Binding a helical face of a bacterial aryl-sulfate sulfotransferase

A protein surface that mixes hydrocarbon with charge poses a double problem: a partner must shield the oily groups from water without stranding the polar ones. This site on a bacterial aryl-sulfate sulfotransferase is such a surface, largely helical, with leucines and aromatic rings lying among arginines and carboxylates. The structures and outcomes described here are unverified predictions from a model, not measurements.

The target sequence is: MSGGRIVKRSVLLAGHRTSVSIEEPFWDALKDMARARGLSLNSLIAQIDAERQDANLSSAIRVAVLAHYQDRDLAALRAG

The starting binder, a miniprotein of 86 residues, is: MSEKQKKENREMIRKANRLFREQVRKALREKKITKKEARELSRFARKQFRKMDKAVDEGDLARYFEAFLEARKGIRALLELIRRNQ

The predicted pose of the binder on its target:
Amino acid sequence: MSGGRIVKRSVLLAGHRTSVSIEEPFWDALKDMARARGLSLNSLIAQIDAERQDANLSSAIRVAVLAHYQDRDLAALRAG
Amino acid sequence: MSEKQKKENREMIRKANRLFREQVRKALREKKITKKEARELSRFARKQFRKMDKAVDEGDLARYFEAFLEARKGIRALLELIRRNQ
Repeated sequence: MSGGRIVKRSVLLAGHRTSVSIEEPFWDALKDMARARGLSLNSLIAQIDAERQDANLSSAIRVAVLAHYQDRDLAALRAG
Repeated sequence: MSEKQKKENREMIRKANRLFREQVRKALREKKITKKEARELSRFARKQFRKMDKAVDEGDLARYFEAFLEARKGIRALLELIRRNQ
């Protein structure tokens, strides 16, 4: 079907509400990533926000999610 | 998708494809999967890797990630079969 619907969500970062617009598959993966790390969704987003450099928040989230799962899958394939 | 990202994603696709095929061949040699399973897993993964490659050419990160998530299901299925038959 489509490459993913854009979903807009309001999140609280350092006492300020911030709007994040990303594709639903990225959003779902971000939730799974937070769960896997034992973090709330807000805490994970705050970590990504604090670590980003030249990207806006939505782009930083996409990159972080992609890197997280690609690294794990490649490691599992190499070990397996 | 930037040109740097395209290059990184193409390299990731090539590496993942190579490692996946190596693991399928190993699992088949070790009789942890059947020939039918090897063919089905390989066909599914090849389809998703081609979708990812096309998404890179089109600069479409969302389609790339969607196809990656499908490829991931194939990788997990292979690794689970290997784990169960150790």

The binder meets the target through its first and third helices. Every edit is made in the binder, and each mutant is compared with the parent, the best design up to that point.

The first mutant is E66Q/R72N. Glu66 rests against the target's Gly3, while Arg72 lies along the target's Tyr69 and forms a salt bridge with its Asp73. Relative to the parent, the pair is likely to be detrimental to binding. No reliable complex emerges. Asparagine is short and uncharged, so loss of the salt bridge is a plausible cause, although the edits are not separated.

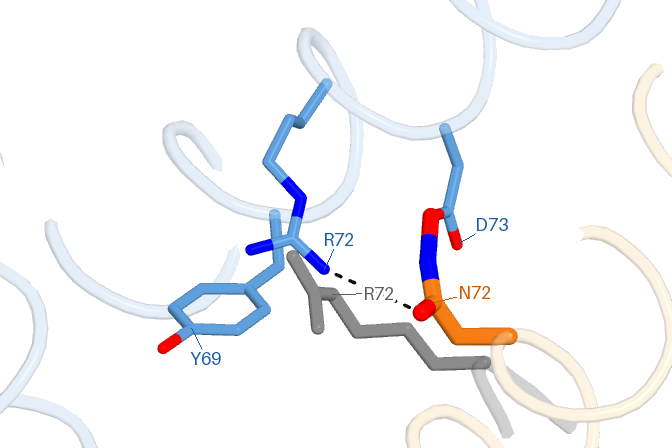
R72N beside the target's Tyr69, Arg72 and Asp73, with the old side chain gray, the new one orange and target residues blue. Here and below, any dashes link polar atoms that lie close in one sampled model; the text counts only contacts that most of the models share.

L61H/E66Q repeats the glutamine and also replaces Leu61, which touches the target's Arg62. The reading here is probably no real difference in predicted affinity. His61 reaches the target's Phe26 as well as Arg62, and Gln66 meets its Pro25 and hydrogen-bonds to its Gly3 backbone. Since glutamine is tolerated here, suspicion for the previous loss falls on R72N.

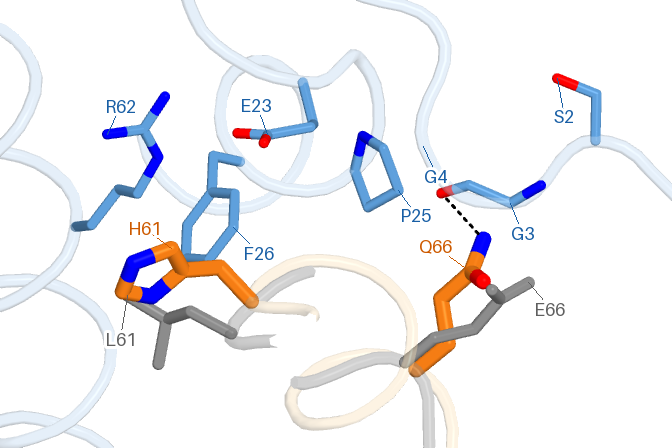
L61H/E66Q with the target's Gly3, Pro25, Phe26 and Arg62.

F20I/F65L removes two rings. Phe20 touches the target's Leu77, and Phe65 sits among its Phe26, Ala29, Val65 and Leu66. Once these edits are made, the binder is expected to grip more loosely than the parent. Its position on the target becomes uncertain. Leucine may be too small for the hydrophobic patch around Phe65, though F20I could contribute.

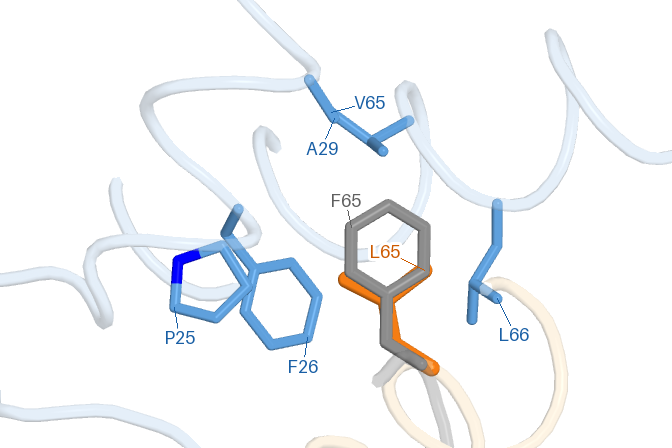
F65L with the target's Pro25, Phe26, Ala29, Val65 and Leu66.

L19Y/R72Y replaces Leu19, another neighbor of the target's Leu77, and the arginine that pairs with the target's Asp73. The combination is predicted to harm binding. The model finds no convincing placement. Tyrosine offers bulk but no positive charge, so the missing salt bridge is again a suspect, with the effect of Tyr19 unresolved.

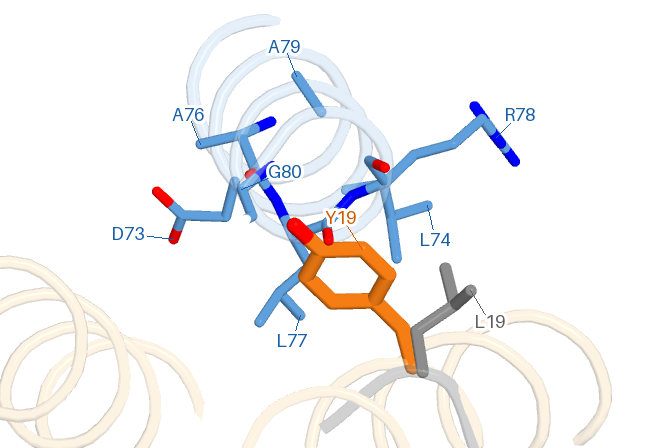
L19Y, overlaid on the parent's pose, near the target's Leu74, Leu77 and Arg78.

Q23R/K26R alters the first helix where Gln23 touches the target's Leu77 and Gly80 and hydrogen-bonds to the Leu77 backbone, and Lys26 grazes Gly80. Predicted affinity is probably unchanged. Both arginines bond to the backbone of the target's Gly80, while the bond to Leu77 disappears. Such exposed hydrogen bonds compete with water, which may make the exchange an even one.

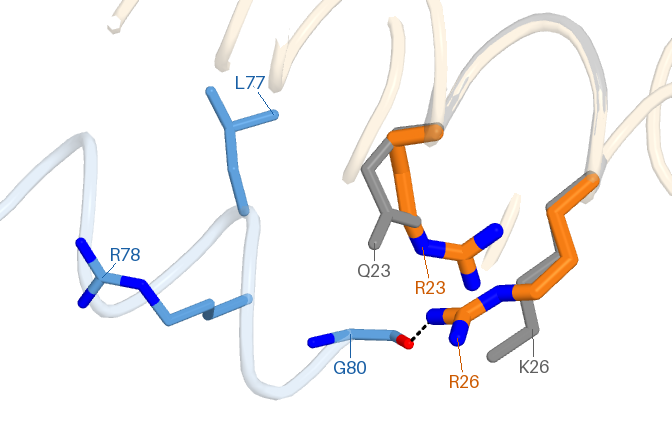
Q23R/K26R by the target's Leu77, Arg78 and Gly80, with the parent overlaid on the new pose.

In L61K/L69A, the outgoing leucines contact the target's Arg62 and, faintly, its Pro25, respectively. This binder is expected to hold the target less tightly than the parent. No dependable binding geometry results. Lysine would bring a positive charge near the target's Arg62, which the tolerated, mostly neutral histidine avoids, but shortening Leu69 could also matter.

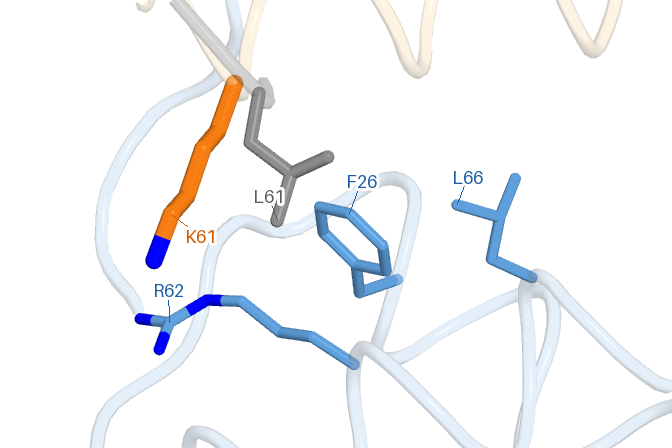
L61K, overlaid on the parent's pose, near the target's Phe26, Arg62 and Leu66.

M12F/D53A changes Met12, which lies against the target's Gln70 and Leu74, and Asp53, which is on the second helix and has no lasting target contact. The pair is likely to be strongly beneficial for predicted binding, and the mutant becomes the parent. Phe12 keeps the same partners, and Ala53 has none. A rigid ring may cover this spot better than flexible methionine, while alanine may stabilize its helix; neither edit can claim the gain alone.

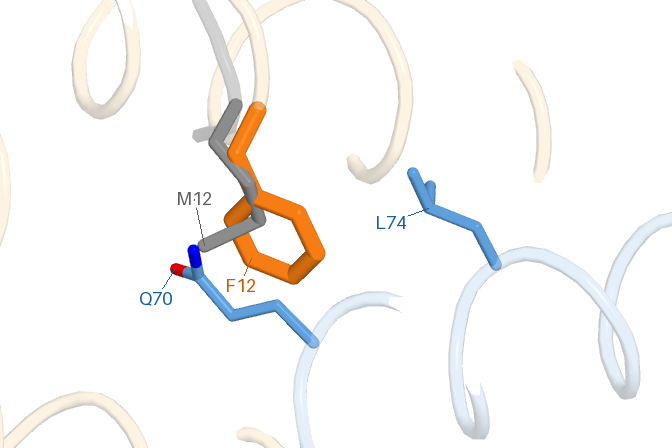
M12F against the target's Gln70 and Leu74.

A16M/F20L involves two marginal contacts in the new parent: Ala16 brushes the target's Leu74 and Leu77, and Phe20 brushes Leu77. The model points to a probable loss in affinity. Both replacements remain peripheral, while the binder's Phe68 loses the target's Leu66 and its Leu79 loses the target's Ala76. The longer methionine may nudge the helices out of position, though Leu20 cannot be excluded.

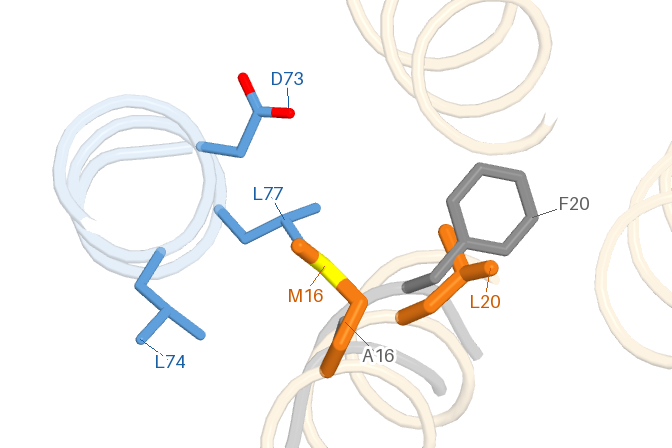
A16M/F20L near the target's Asp73, Leu74 and Leu77.

F44H/Q48A edits two residues of the second helix, neither in steady contact with the target. The mutant is predicted to grip about as tightly as the parent. The new side chains also stay clear, which probably explains the indifference, even though the binder's Phe68 slips away from the target's Leu66.

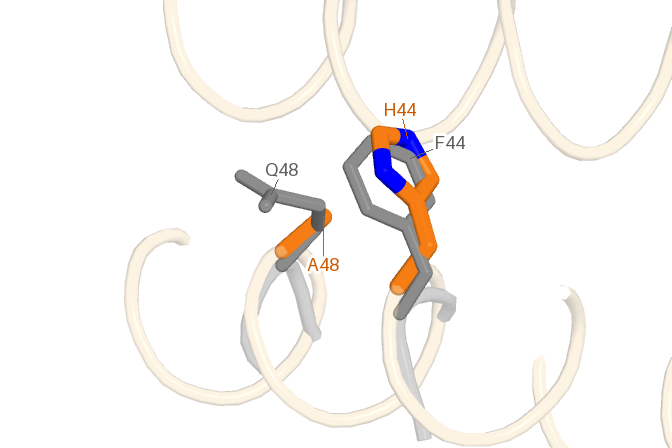
F44H/Q48A, with no target residue close enough to draw.

E8K/R76I replaces Glu8 on the first helix and Arg76 on the third, both lacking persistent target contacts. Together they are likely to benefit binding in the model, and both are carried forward. Neither new residue engages the target, so contacts do not explain the gain. An altered charge distribution or a steadier binder fold is conceivable.

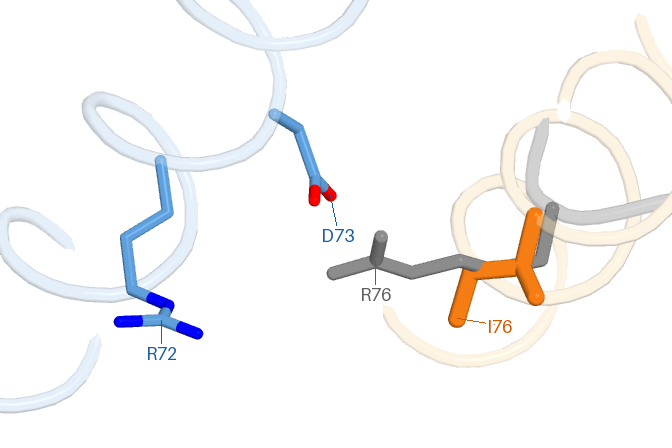
R76I with the target's Arg72 and Asp73.

Q48A/F68A combines the remote Gln48 with Phe68, whose ring spans the target's Leu66, Tyr69 and Gln70. The computed result is a probable drop in affinity. Ala68 reaches none of these, and new contacts from the binder's Phe12, Phe20 and Tyr64 do not compensate. Because Q48A was tolerated earlier, the missing ring is the likelier cause.

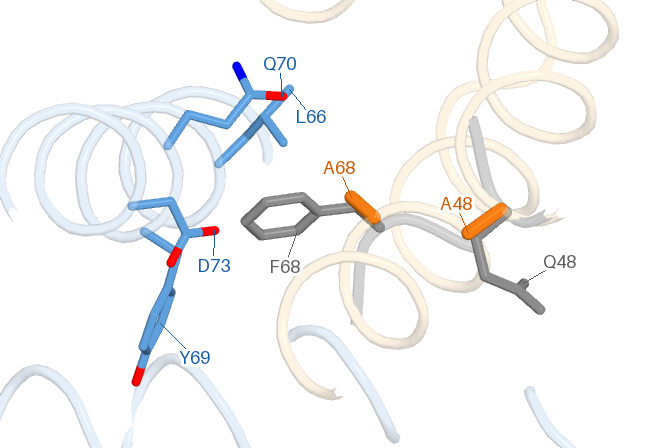
Q48A/F68A with the target's Leu66, Tyr69, Gln70 and Asp73.

In K15R/F65Y, the original Lys15 touches the target's Leu74 close to its like-charged Arg78, and Phe65 contacts the target's Pro25, Phe26, Ala29, Val65 and Leu66. The mutant is expected to grip far more loosely than the parent. Arg15 retains Leu74, but Tyr65 loses Ala29 and Leu66, and the binder's Ala62 leaves the target's Glu23. A hydroxyl probably fits poorly in this snug, nonpolar patch, although K15R is not tested alone.

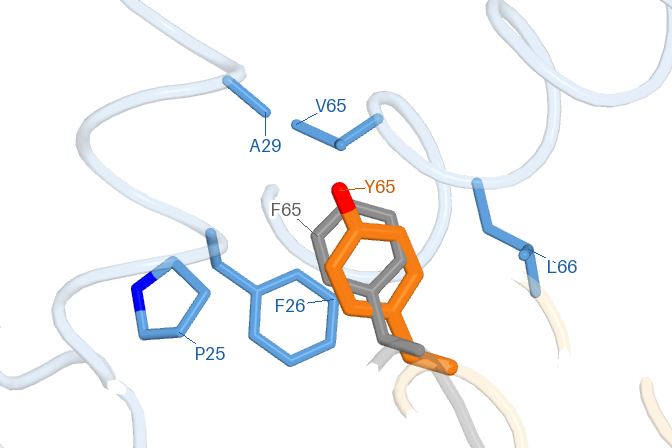
F65Y with the target's Pro25, Phe26, Ala29, Val65 and Leu66.

L79M/I82K modifies the end of the third helix, where Leu79 meets the target's Ala76 and Ile82 skims its Gly80. The edits are likely neutral for predicted binding. Met79 shifts to the target's Leu77, and Lys82 hydrogen-bonds to its Gly80 backbone. This rim seems to accept alternative contacts without rewarding them.

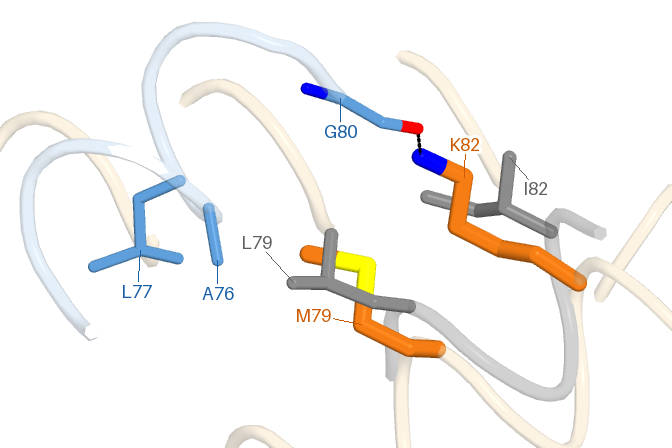
L79M/I82K with the target's Ala76, Leu77 and Gly80.

A62V/E66K acts at the opposite edge, where Ala62 touches the target's Gly3 and Glu23, and Glu66 hydrogen-bonds to the Gly3 backbone. There is probably no real change in computed affinity. Val62 adds the target's Phe26, while Lys66 trades the hydrogen bond for contact with its Pro25. With glutamate, glutamine and lysine all tolerated, charge at position 66 appears unimportant.

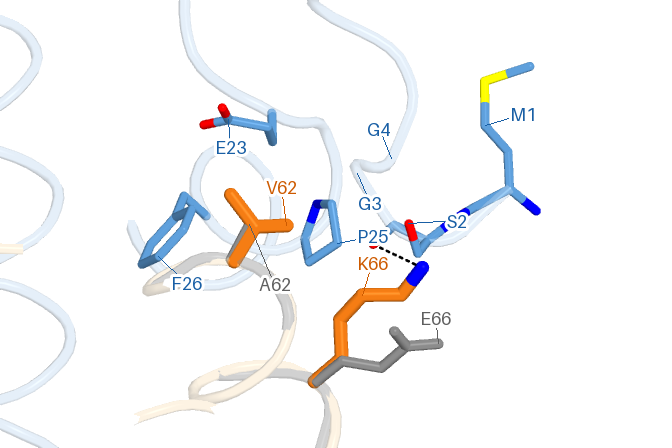
A62V/E66K with the target's Gly3, Glu23, Pro25 and Phe26.

L19H/F65Q replaces Leu19, now against the target's Leu77 and Arg78, and Phe65, in the patch around the target's Phe26. The predicted grip is much weaker than the parent's. His19 keeps both partners. Gln65 retains only Phe26 and Leu66 and bonds to the backbone of the target's Arg62, while the binder's Leu61 and Ala62 lose their contacts with Arg62 and Glu23. A hydrogen bond seems poor payment for the lost hydrophobic burial, though His19 may share the cost.

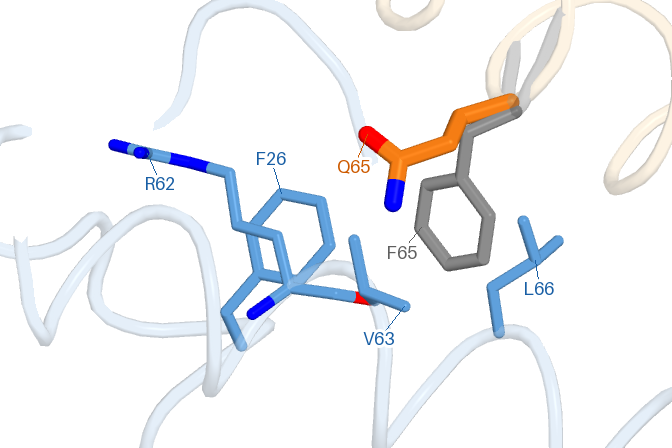
F65Q with the target's Phe26, Arg62, Val63 and Leu66, the parent overlaid on the new pose.

F65N/L79T puts small polar residues in place of the same ring and of Leu79, the partner of the target's Ala76. The pair is likely to be severely detrimental to modelled binding. Asn65 keeps only the target's Phe26, Thr79 makes no steady contact, and the binder's Leu61 and Ala62 again lose partners. Every substitution at position 65 has had a companion edit, but their shared direction suggests that both the shape and the nonpolarity of phenylalanine matter.

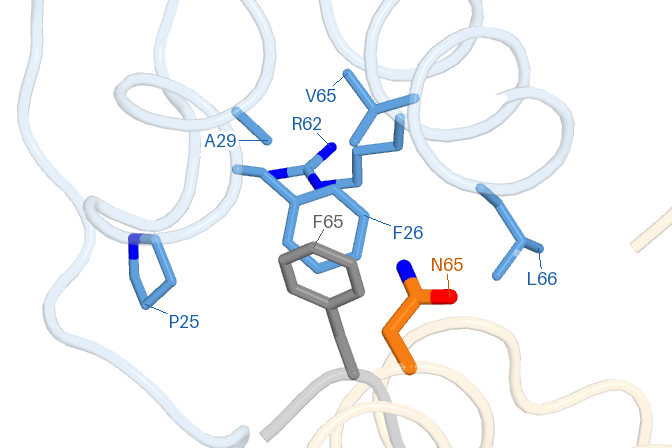
F65N with the target's Pro25, Phe26, Ala29, Val65 and Leu66.

F12H/F20H exchanges Phe12, against the target's Gln70 and Leu74, and Phe20, at the fringe of its Leu77. Predicted affinity probably stays about the same. Both histidines preserve those contacts, and the binder's Asn9 gains a hydrogen bond to the target's Gln70. A flat ring may matter more than strong hydrophobicity at position 12.

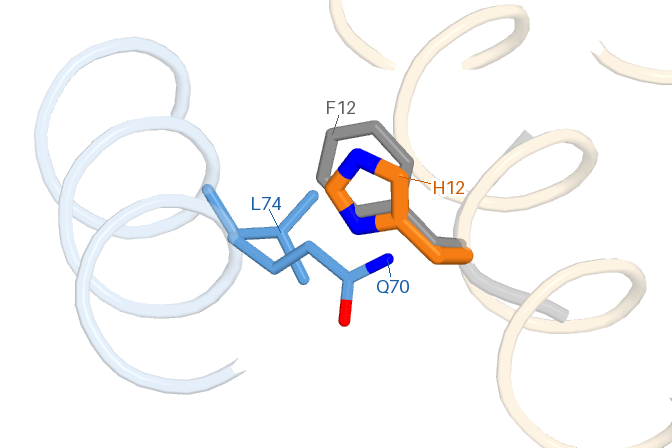
F12H against the target's Gln70 and Leu74.

The best design overall carries E8K/M12F/D53A/R76I. It has a confidently modelled interface and is predicted to bind far better than the starting binder.

Its sequence is: MSEKQKKKNREFIRKANRLFREQVRKALREKKITKKEARELSRFARKQFRKMAKAVDEGDLARYFEAFLEARKGIIALLELIRRNQ

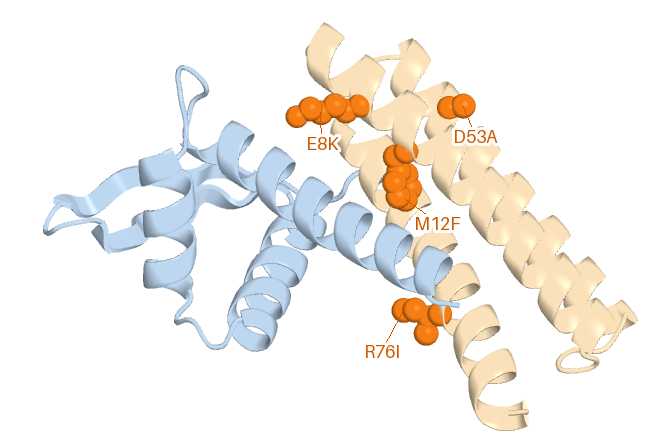
The final complex, with the target pale blue, the binder pale orange and side chains that differ from the start as orange spheres.

The predictions favor an interface carried by the binder's third helix: phenylalanine at 65 in the patch around the target's Phe26, a large ring at 68 across its Leu66, Tyr69 and Gln70, and arginine at 72 paired with its Asp73. On the first helix they favor a ring at 12 over the target's Gln70 and Leu74. Lys8, Ala53 and Ile76 accompany gains without steady target contact, and their individual roles remain unknown.

Binder positions 23, 26, 62, 66 and 82 tolerate variation, and new hydrogen bonds at the rim bring no evident reward. The predictions, all drawn from paired edits, argue against smaller or more polar residues at 65, including tyrosine, and against stripping the ring from 68 or the charge from 72. More tentatively, they disfavor lysine at 61 and added bulk at 16.